How do you grip a surface that is partly greasy and partly charged? This site on gp6, the head completion protein of phage HK97, mixes hydrocarbon side chains with an exposed glycine and charges of both signs. A binder has to cover the nonpolar parts without stranding a charge away from water.

The target sequence: MAIDVLDVISLSLFKQQIEFEEDDRDELITLYAQAAFDYCMRWCDEPAWKVAADIPAAVKGAVLLVFADMFEHRTAQSEVQLYENAAAERMMFIHRNWRGKAESEEGS

The starting minibinder, 63 residues long: SREKRRKRRRLLNAANERLAELQDRIFEAAREGGEDAEEIIAALQAQMQDVGNDYWSGLLAIA

Folding the sequences together gives this model.
Amino acid sequence: MAIDVLDVISLSLFKQQIEFEEDDRDELITLYAQAAFDYCMRWCDEPAWKVAADIPAAVKGAVLLVFADMFEHRTAQSEVQLYENAAAERMMFIHRNWRGKAESEEGS
Amino acid sequence: SREKRRKRRRLLNAANERLAELQDRIFEAAREGGEDAEEIIAALQAQMQDVGNDYWSGLLAIA
């Protein structure tokens, strides 16, 4: 039961997040969007989310942040700054299934 | 555009700052414990949910 990321967040919104207005990279953008979504789904680890409508709004915001980081990192040469990853994790924090997880401080 | 980028940045910074404050308060309440800890944490989590919902709504309004 895989959720299609474009049923959760429109392609237009992903493109606005990185300010990309052209249509010639839609397949690549979709690939990164799905990767970001899959990352956030793994991070939250919430089995109750079966369909697109189940995804909380804050988690959608986090997906956009992770997506932008992944997209910029692919084109960046060095010094990736992950300021927005902390924000994404805070947005997802209350939606994470913490049962049985070993919580430890992350140094970075 | 520059204006939309600035609006998104301001929206993100405000949300992130508020989420950090609420998260710190959750950890403090969990460390202290006590009979009211669960109620305090639930209220803080509800506020974090509101912040996240407002962030998403703000993004849609800018779009």

All structures and outcomes here are computed, and none has been checked by experiment.

The binder's first helix pairs R5 and R8 with target E19, and lays N16, L19 and A20 around target R90. Its second helix sets M48 against target F93 and I94, with Y55 and W56 over target G61. Each trial makes one or more replacements in the template, the best design so far. Residues belong to the binder unless marked as the target's.

## Trial 1: N53D

The predicted binding verdict on N53D is steady. Asparagine and aspartate both merely graze target A57 and A58 from the second helix, so the new charge probably has little to act on. The template stays.

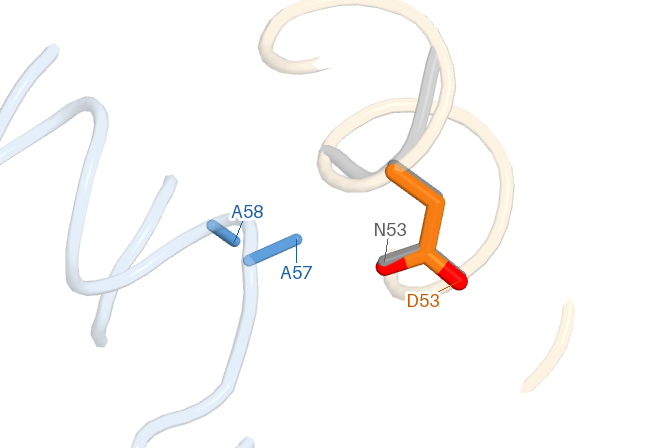
N53D beside target A57 and A58, with the old side chain gray, the new one orange and target residues blue. Dashes in these pictures mark polar contacts in a single prediction; the text counts only contacts that most of the models share.

## Trial 2: Q49A+N53T+Y55F

Q49A+N53T+Y55F weakens predicted binding. T53 settles against target A57 and F55 adds target L65, but the short A49 nearly lets go of target I94. On the other helix, R8 loses its hydrogen bond to the backbone of target Q16, and packing on target E19 and R90 loosens. The losses may outweigh the gains, though no single replacement can be blamed. None is kept.

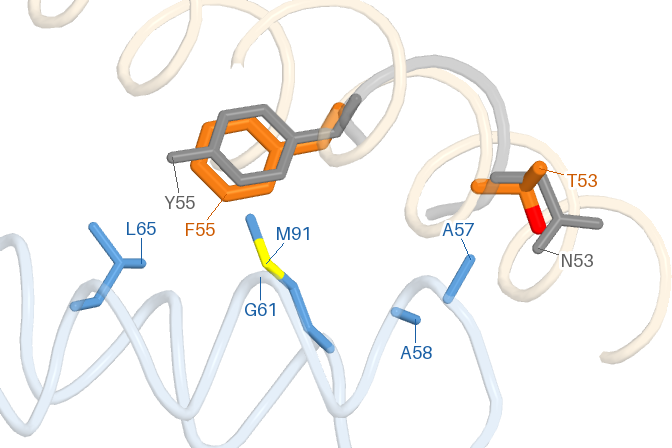
Y55F and N53T with target A57, A58, G61, L65 and M91.

## Trial 3: S1H+G52F+Y55E

With S1H+G52F+Y55E, the complex is expected to form far less readily. No reliable bound structure emerges, so any explanation is inference. A ring in place of G52 could collide with the target near A58, while E55 would put a charge where tyrosine covers target G61 and M91. The template stands.

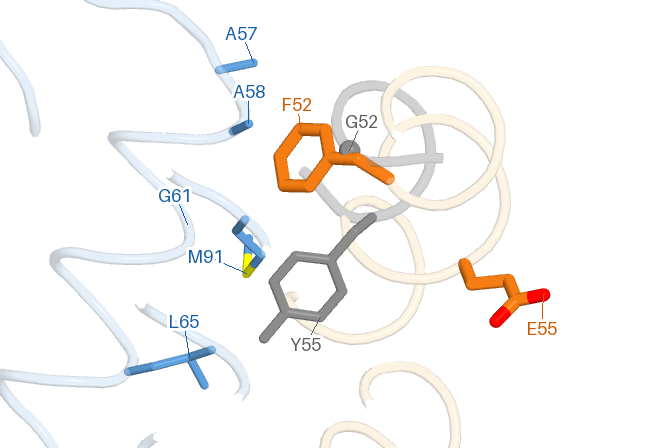
G52F and Y55E near target A57, A58, G61, L65 and M91.

## Trial 4: N16D

Taken alone, N16D is predicted to bind more tightly than the template. Aspartate keeps asparagine's shape and its packing on target A87, while turning a hydrogen bond with target R90 into a salt bridge. Pairing those charges apparently outweighs the loss of Q23's hydrogen bond to the same arginine. This variant becomes the template.

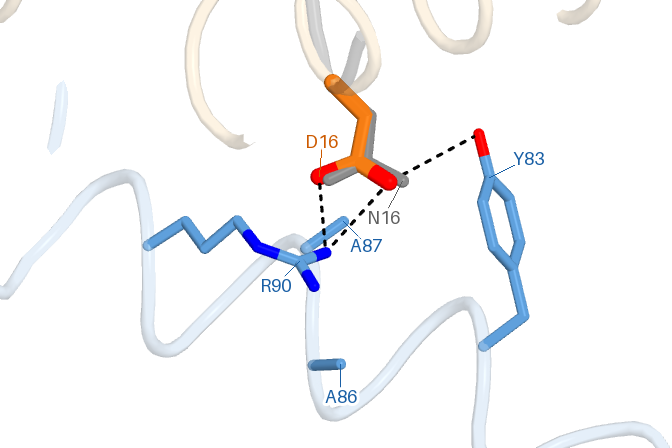
N16D among target Y83, A86, A87 and R90.

## Trial 5: N53T+Y55F+W56Y

For N53T+Y55F+W56Y, modelled binding is weaker than the template's. T53 and F55 again pick up target A57 and L65, but Y56 lacks tryptophan's reach to target I9. Packing also shifts along both helices, with gains as well as losses. The smaller ring at 56 may contribute to the decline, and the set is dropped.

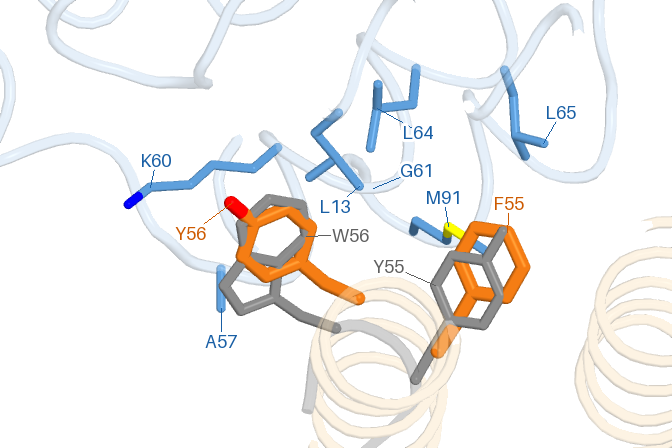
W56Y and Y55F with target L13, A57, K60, G61, L64, L65 and M91.

## Trial 6: D16N+E17R+Q23M

The computed verdict on D16N+E17R+Q23M is that binding holds steady. Position 16 falls back from a salt bridge to a hydrogen bond with target R90, and R17 finds no lasting partner. M23 rests on target R90 and F93, which glutamine only brushes in the template, perhaps offsetting the lost charge pair. The template keeps D16.

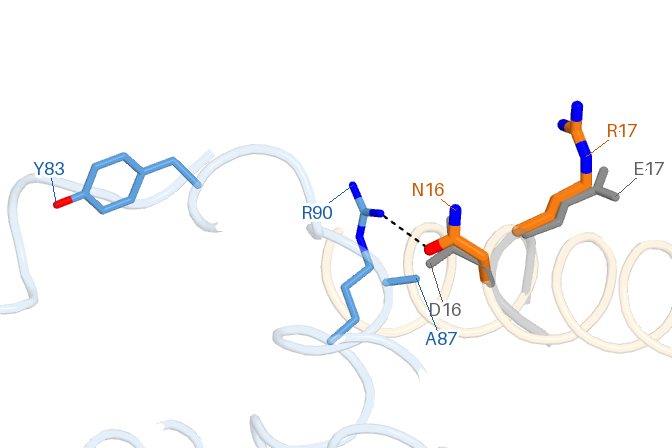
D16N and E17R near target Y83, A87 and R90.

## Trial 7: K7E+E17R+Q45M

K7E+E17R+Q45M has essentially no effect on predicted binding. Both charge reversals occur at positions without steady target contact, and methionine at 45 leans on target I94 as glutamine does. Small contact shifts elsewhere seem to balance out, and the template is unchanged.

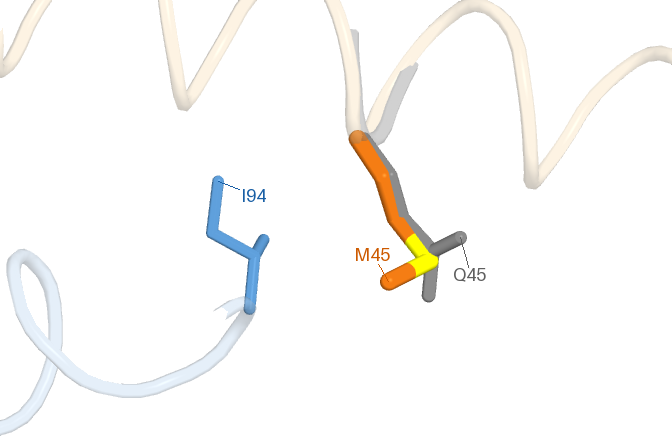
Q45M beside target I94.

## Trial 8: D16Y+M48Q+Y55T

If the binder takes on D16Y+M48Q+Y55T, its complex is predicted to form much less readily. It cannot be placed with confidence, but each replacement has a plausible cost. Y16 has no charge for target R90, Q48 offers a polar amide to target F93 and I94, and T55 has no ring to cover target G61 and M91. All are discarded.

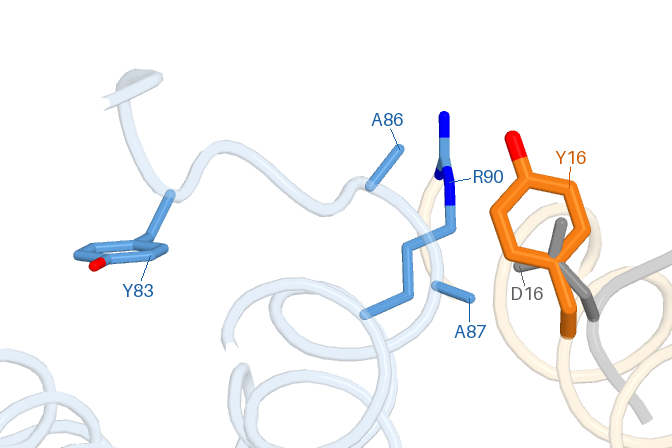
D16Y with target Y83, A86, A87 and R90.

## Trial 9: D16I+A20Y+G52V

The D16I+A20Y+G52V variant may well bind far less tightly than the template, according to the prediction. Again there is no dependable structure to inspect. Isoleucine cannot form the salt bridge with target R90, tyrosine at 20 may crowd that arginine, and valine at 52 may lack room beside target A58. The template stays.

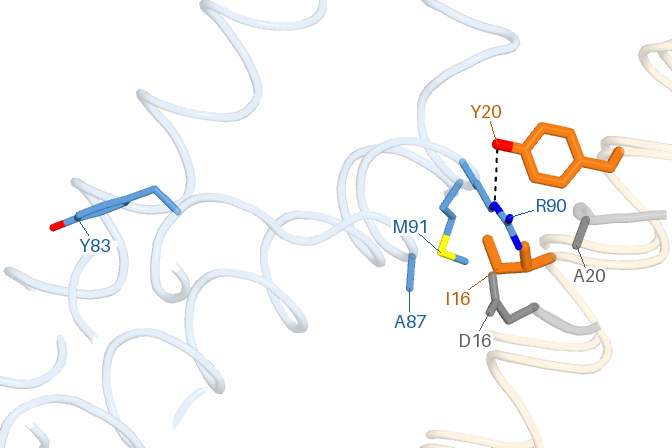
D16I and A20Y near target Y83, A87, R90 and M91.

## Trial 10: W56F

For W56F, computed binding is weaker than the template's. Phenylalanine retains target L13, A57, K60 and L64 but loses target I9 and G61. New contacts from Q23, Q49 and N53 do not make up the difference, suggesting that the broader tryptophan covers this patch better in the current setting. W56 remains.

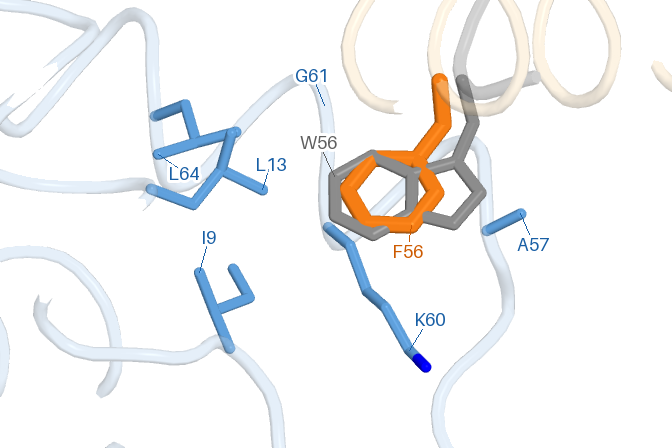
W56F among target I9, L13, A57, K60, G61 and L64.

## Trial 11: Q45S+Y55F+W56F

The predicted verdict on Q45S+Y55F+W56F is improved binding. S45 still touches target I94. F55, lacking tyrosine's hydroxyl, adds the nonpolar target L65, and this time F56 keeps target G61, though it still misses target I9. Q23, Q49 and N53 gain the same contacts as in the previous trial.

W56F loses on its own, and Y55F appears in two losing sets, so context matters. The two phenylalanines may fit better together, but their effect is not separated from that of Q45S. All three replacements enter the template.

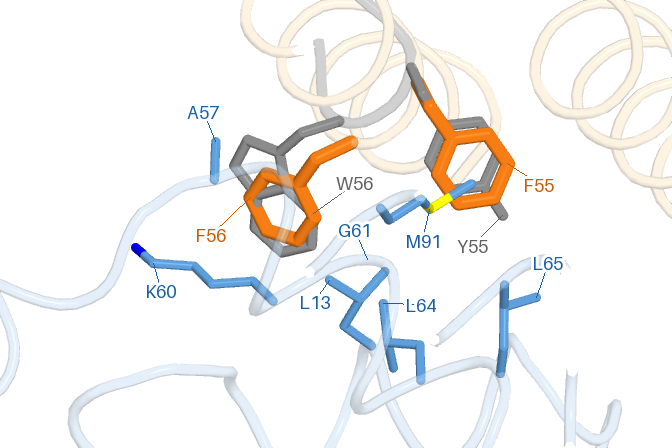
W56F and Y55F against target L13, A57, K60, G61, L64, L65 and M91.

## Trial 12: N53F+F55W+A63H

N53F+F55W+A63H greatly weakens modelled binding. In the template, N53 lies against target A57 and hydrogen bonds to the backbone of target A58. F53 loses that bond and most of the packing. W55 keeps the same partners, and H63 adds target L13 and Q17, but F56 loses target L13. The added bulk may unseat the second helix, and nothing carries forward.

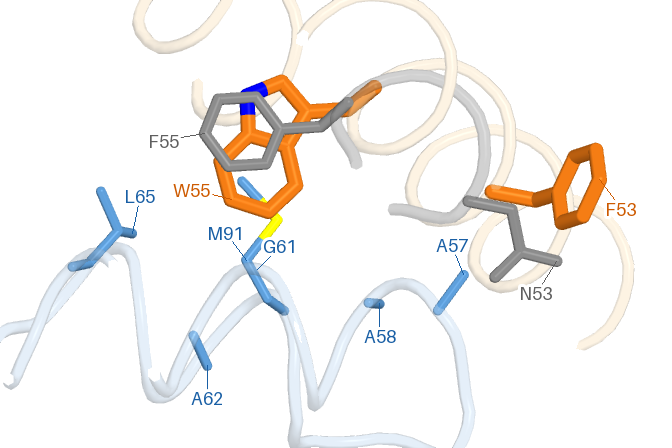
F55W and N53F with target A57, A58, G61, A62, L65 and M91.

## Trial 13: M48E+N53W+A63T

After M48E+N53W+A63T, the complex is expected to form far less readily. Its geometry is too uncertain to show contacts. Likely costs are a charge at 48 facing the greasy target F93 and I94, and a large ring at 53 where asparagine meets the target's backbone. The effect at 63, beside target Q16, is unclear. The template holds.

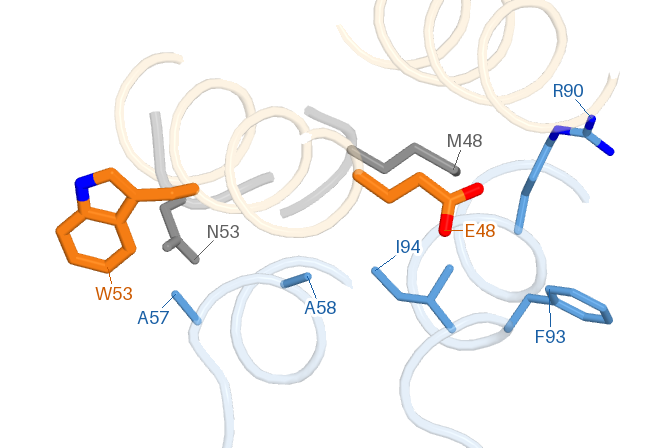
M48E and N53W near target A57, A58, R90, F93 and I94.

## Trial 14: A46S+F55Y+F56W

The A46S+F55Y+F56W variant is predicted to bind slightly less tightly than the template. Restoring the original rings recovers target I9 but gives up target L65, and N53 loses its hold on target A57 and A58. Position 46 has no steady target contact either way, which suggests a modest preference for the paired phenylalanines. They stay.

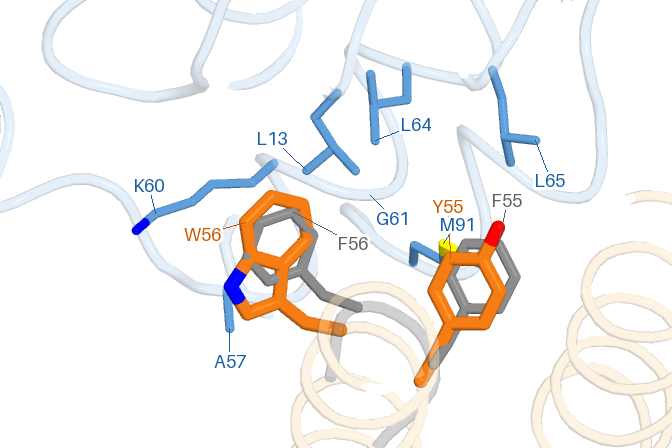
F56W and F55Y with target L13, A57, K60, G61, L64, L65 and M91.

## Trial 15: E38P+Q49A+L60E

For E38P+Q49A+L60E, computed binding is slightly stronger than the template's. A49 largely withdraws from target I94 and H95, E60 only skims target L13 where leucine packs against it, and position 38 stays out of contact. R8 gains packing on target E19, while Q23 loses its hydrogen bond to target R90. These contacts do not readily explain the gain, but the variant becomes the template.

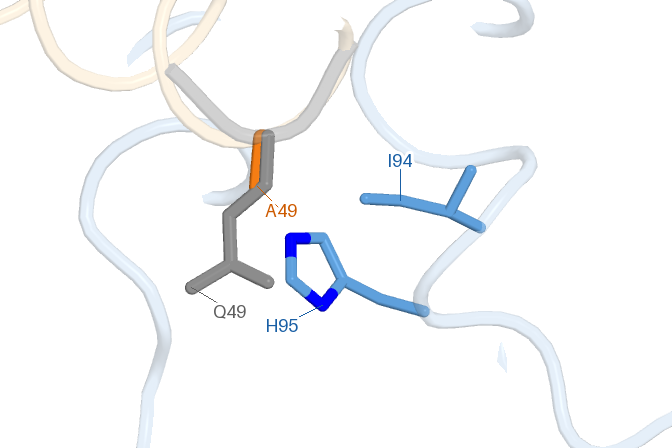
Q49A beside target I94 and H95.

## Trial 16: K7M+R9Q+N53T

The modelled binding verdict on K7M+R9Q+N53T is steady. Positions 7 and 9 have no lasting target contact before or after. T53 keeps target A57 but loses the backbone hydrogen bond to target A58, a loss perhaps balanced by Q23 and F27 meeting the target's tail at E105 to G107. The template is retained.

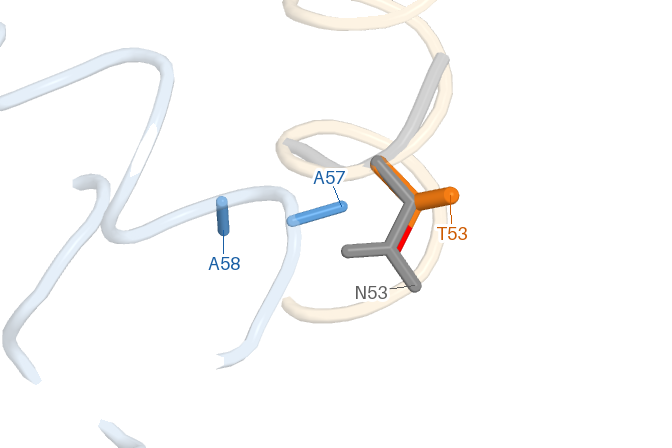
N53T next to target A57 and A58.

## Trial 17: F27L

F27L has no appreciable effect on predicted binding. Leucine hardly reaches target F93, on which phenylalanine rests, so this ring contact probably contributes little. The template keeps F27.

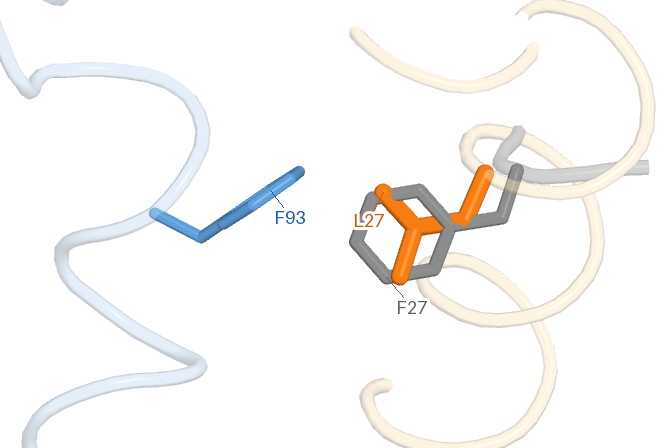
F27L beside target F93.

## What this target wants

The best design carries N16D+E38P+Q45S+Q49A+Y55F+W56F+L60E. It is predicted to bind far better than the start, with a confidently modelled interface.

Its sequence: SREKRRKRRRLLNAADERLAELQDRIFEAAREGGEDAPEIIAALSAQMADVGNDFFSGLEAIA

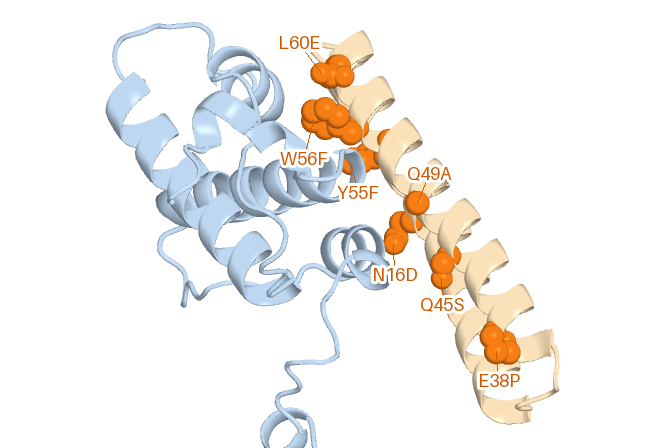
The whole final complex, with the target pale blue, the binder pale orange and side chains that differ from the start as orange spheres.

On the first helix, the predictions favor complementary charges. Aspartate at 16, facing target R90, is the only gain traced to a single replacement. R5 and R8 pair with target E19, while L12 and L19 cover target L65 and M91, although these four binder positions are never varied.

On the second helix, they favor nonpolar side chains of the appropriate size: methionine at 48 against target F93 and I94, and phenylalanines at 55 and 56 across target G61, L64 and L65. Those rings are best judged together, since F56 alone lowers predicted binding and the pair's gain comes alongside S45. Position 53 suits a small polar residue, such as an asparagine that reaches the target's backbone.

The designs predicted to fare worst put bulk at 52 or 53, replace 48 or 55 with a charged or small polar residue, or trade D16 for a large uncharged one. Each of these comes with other replacements, so the individual warnings are inferences. Together they suggest keeping the binder compact where it passes target A57 and A58, and keeping charge off the greasy patches.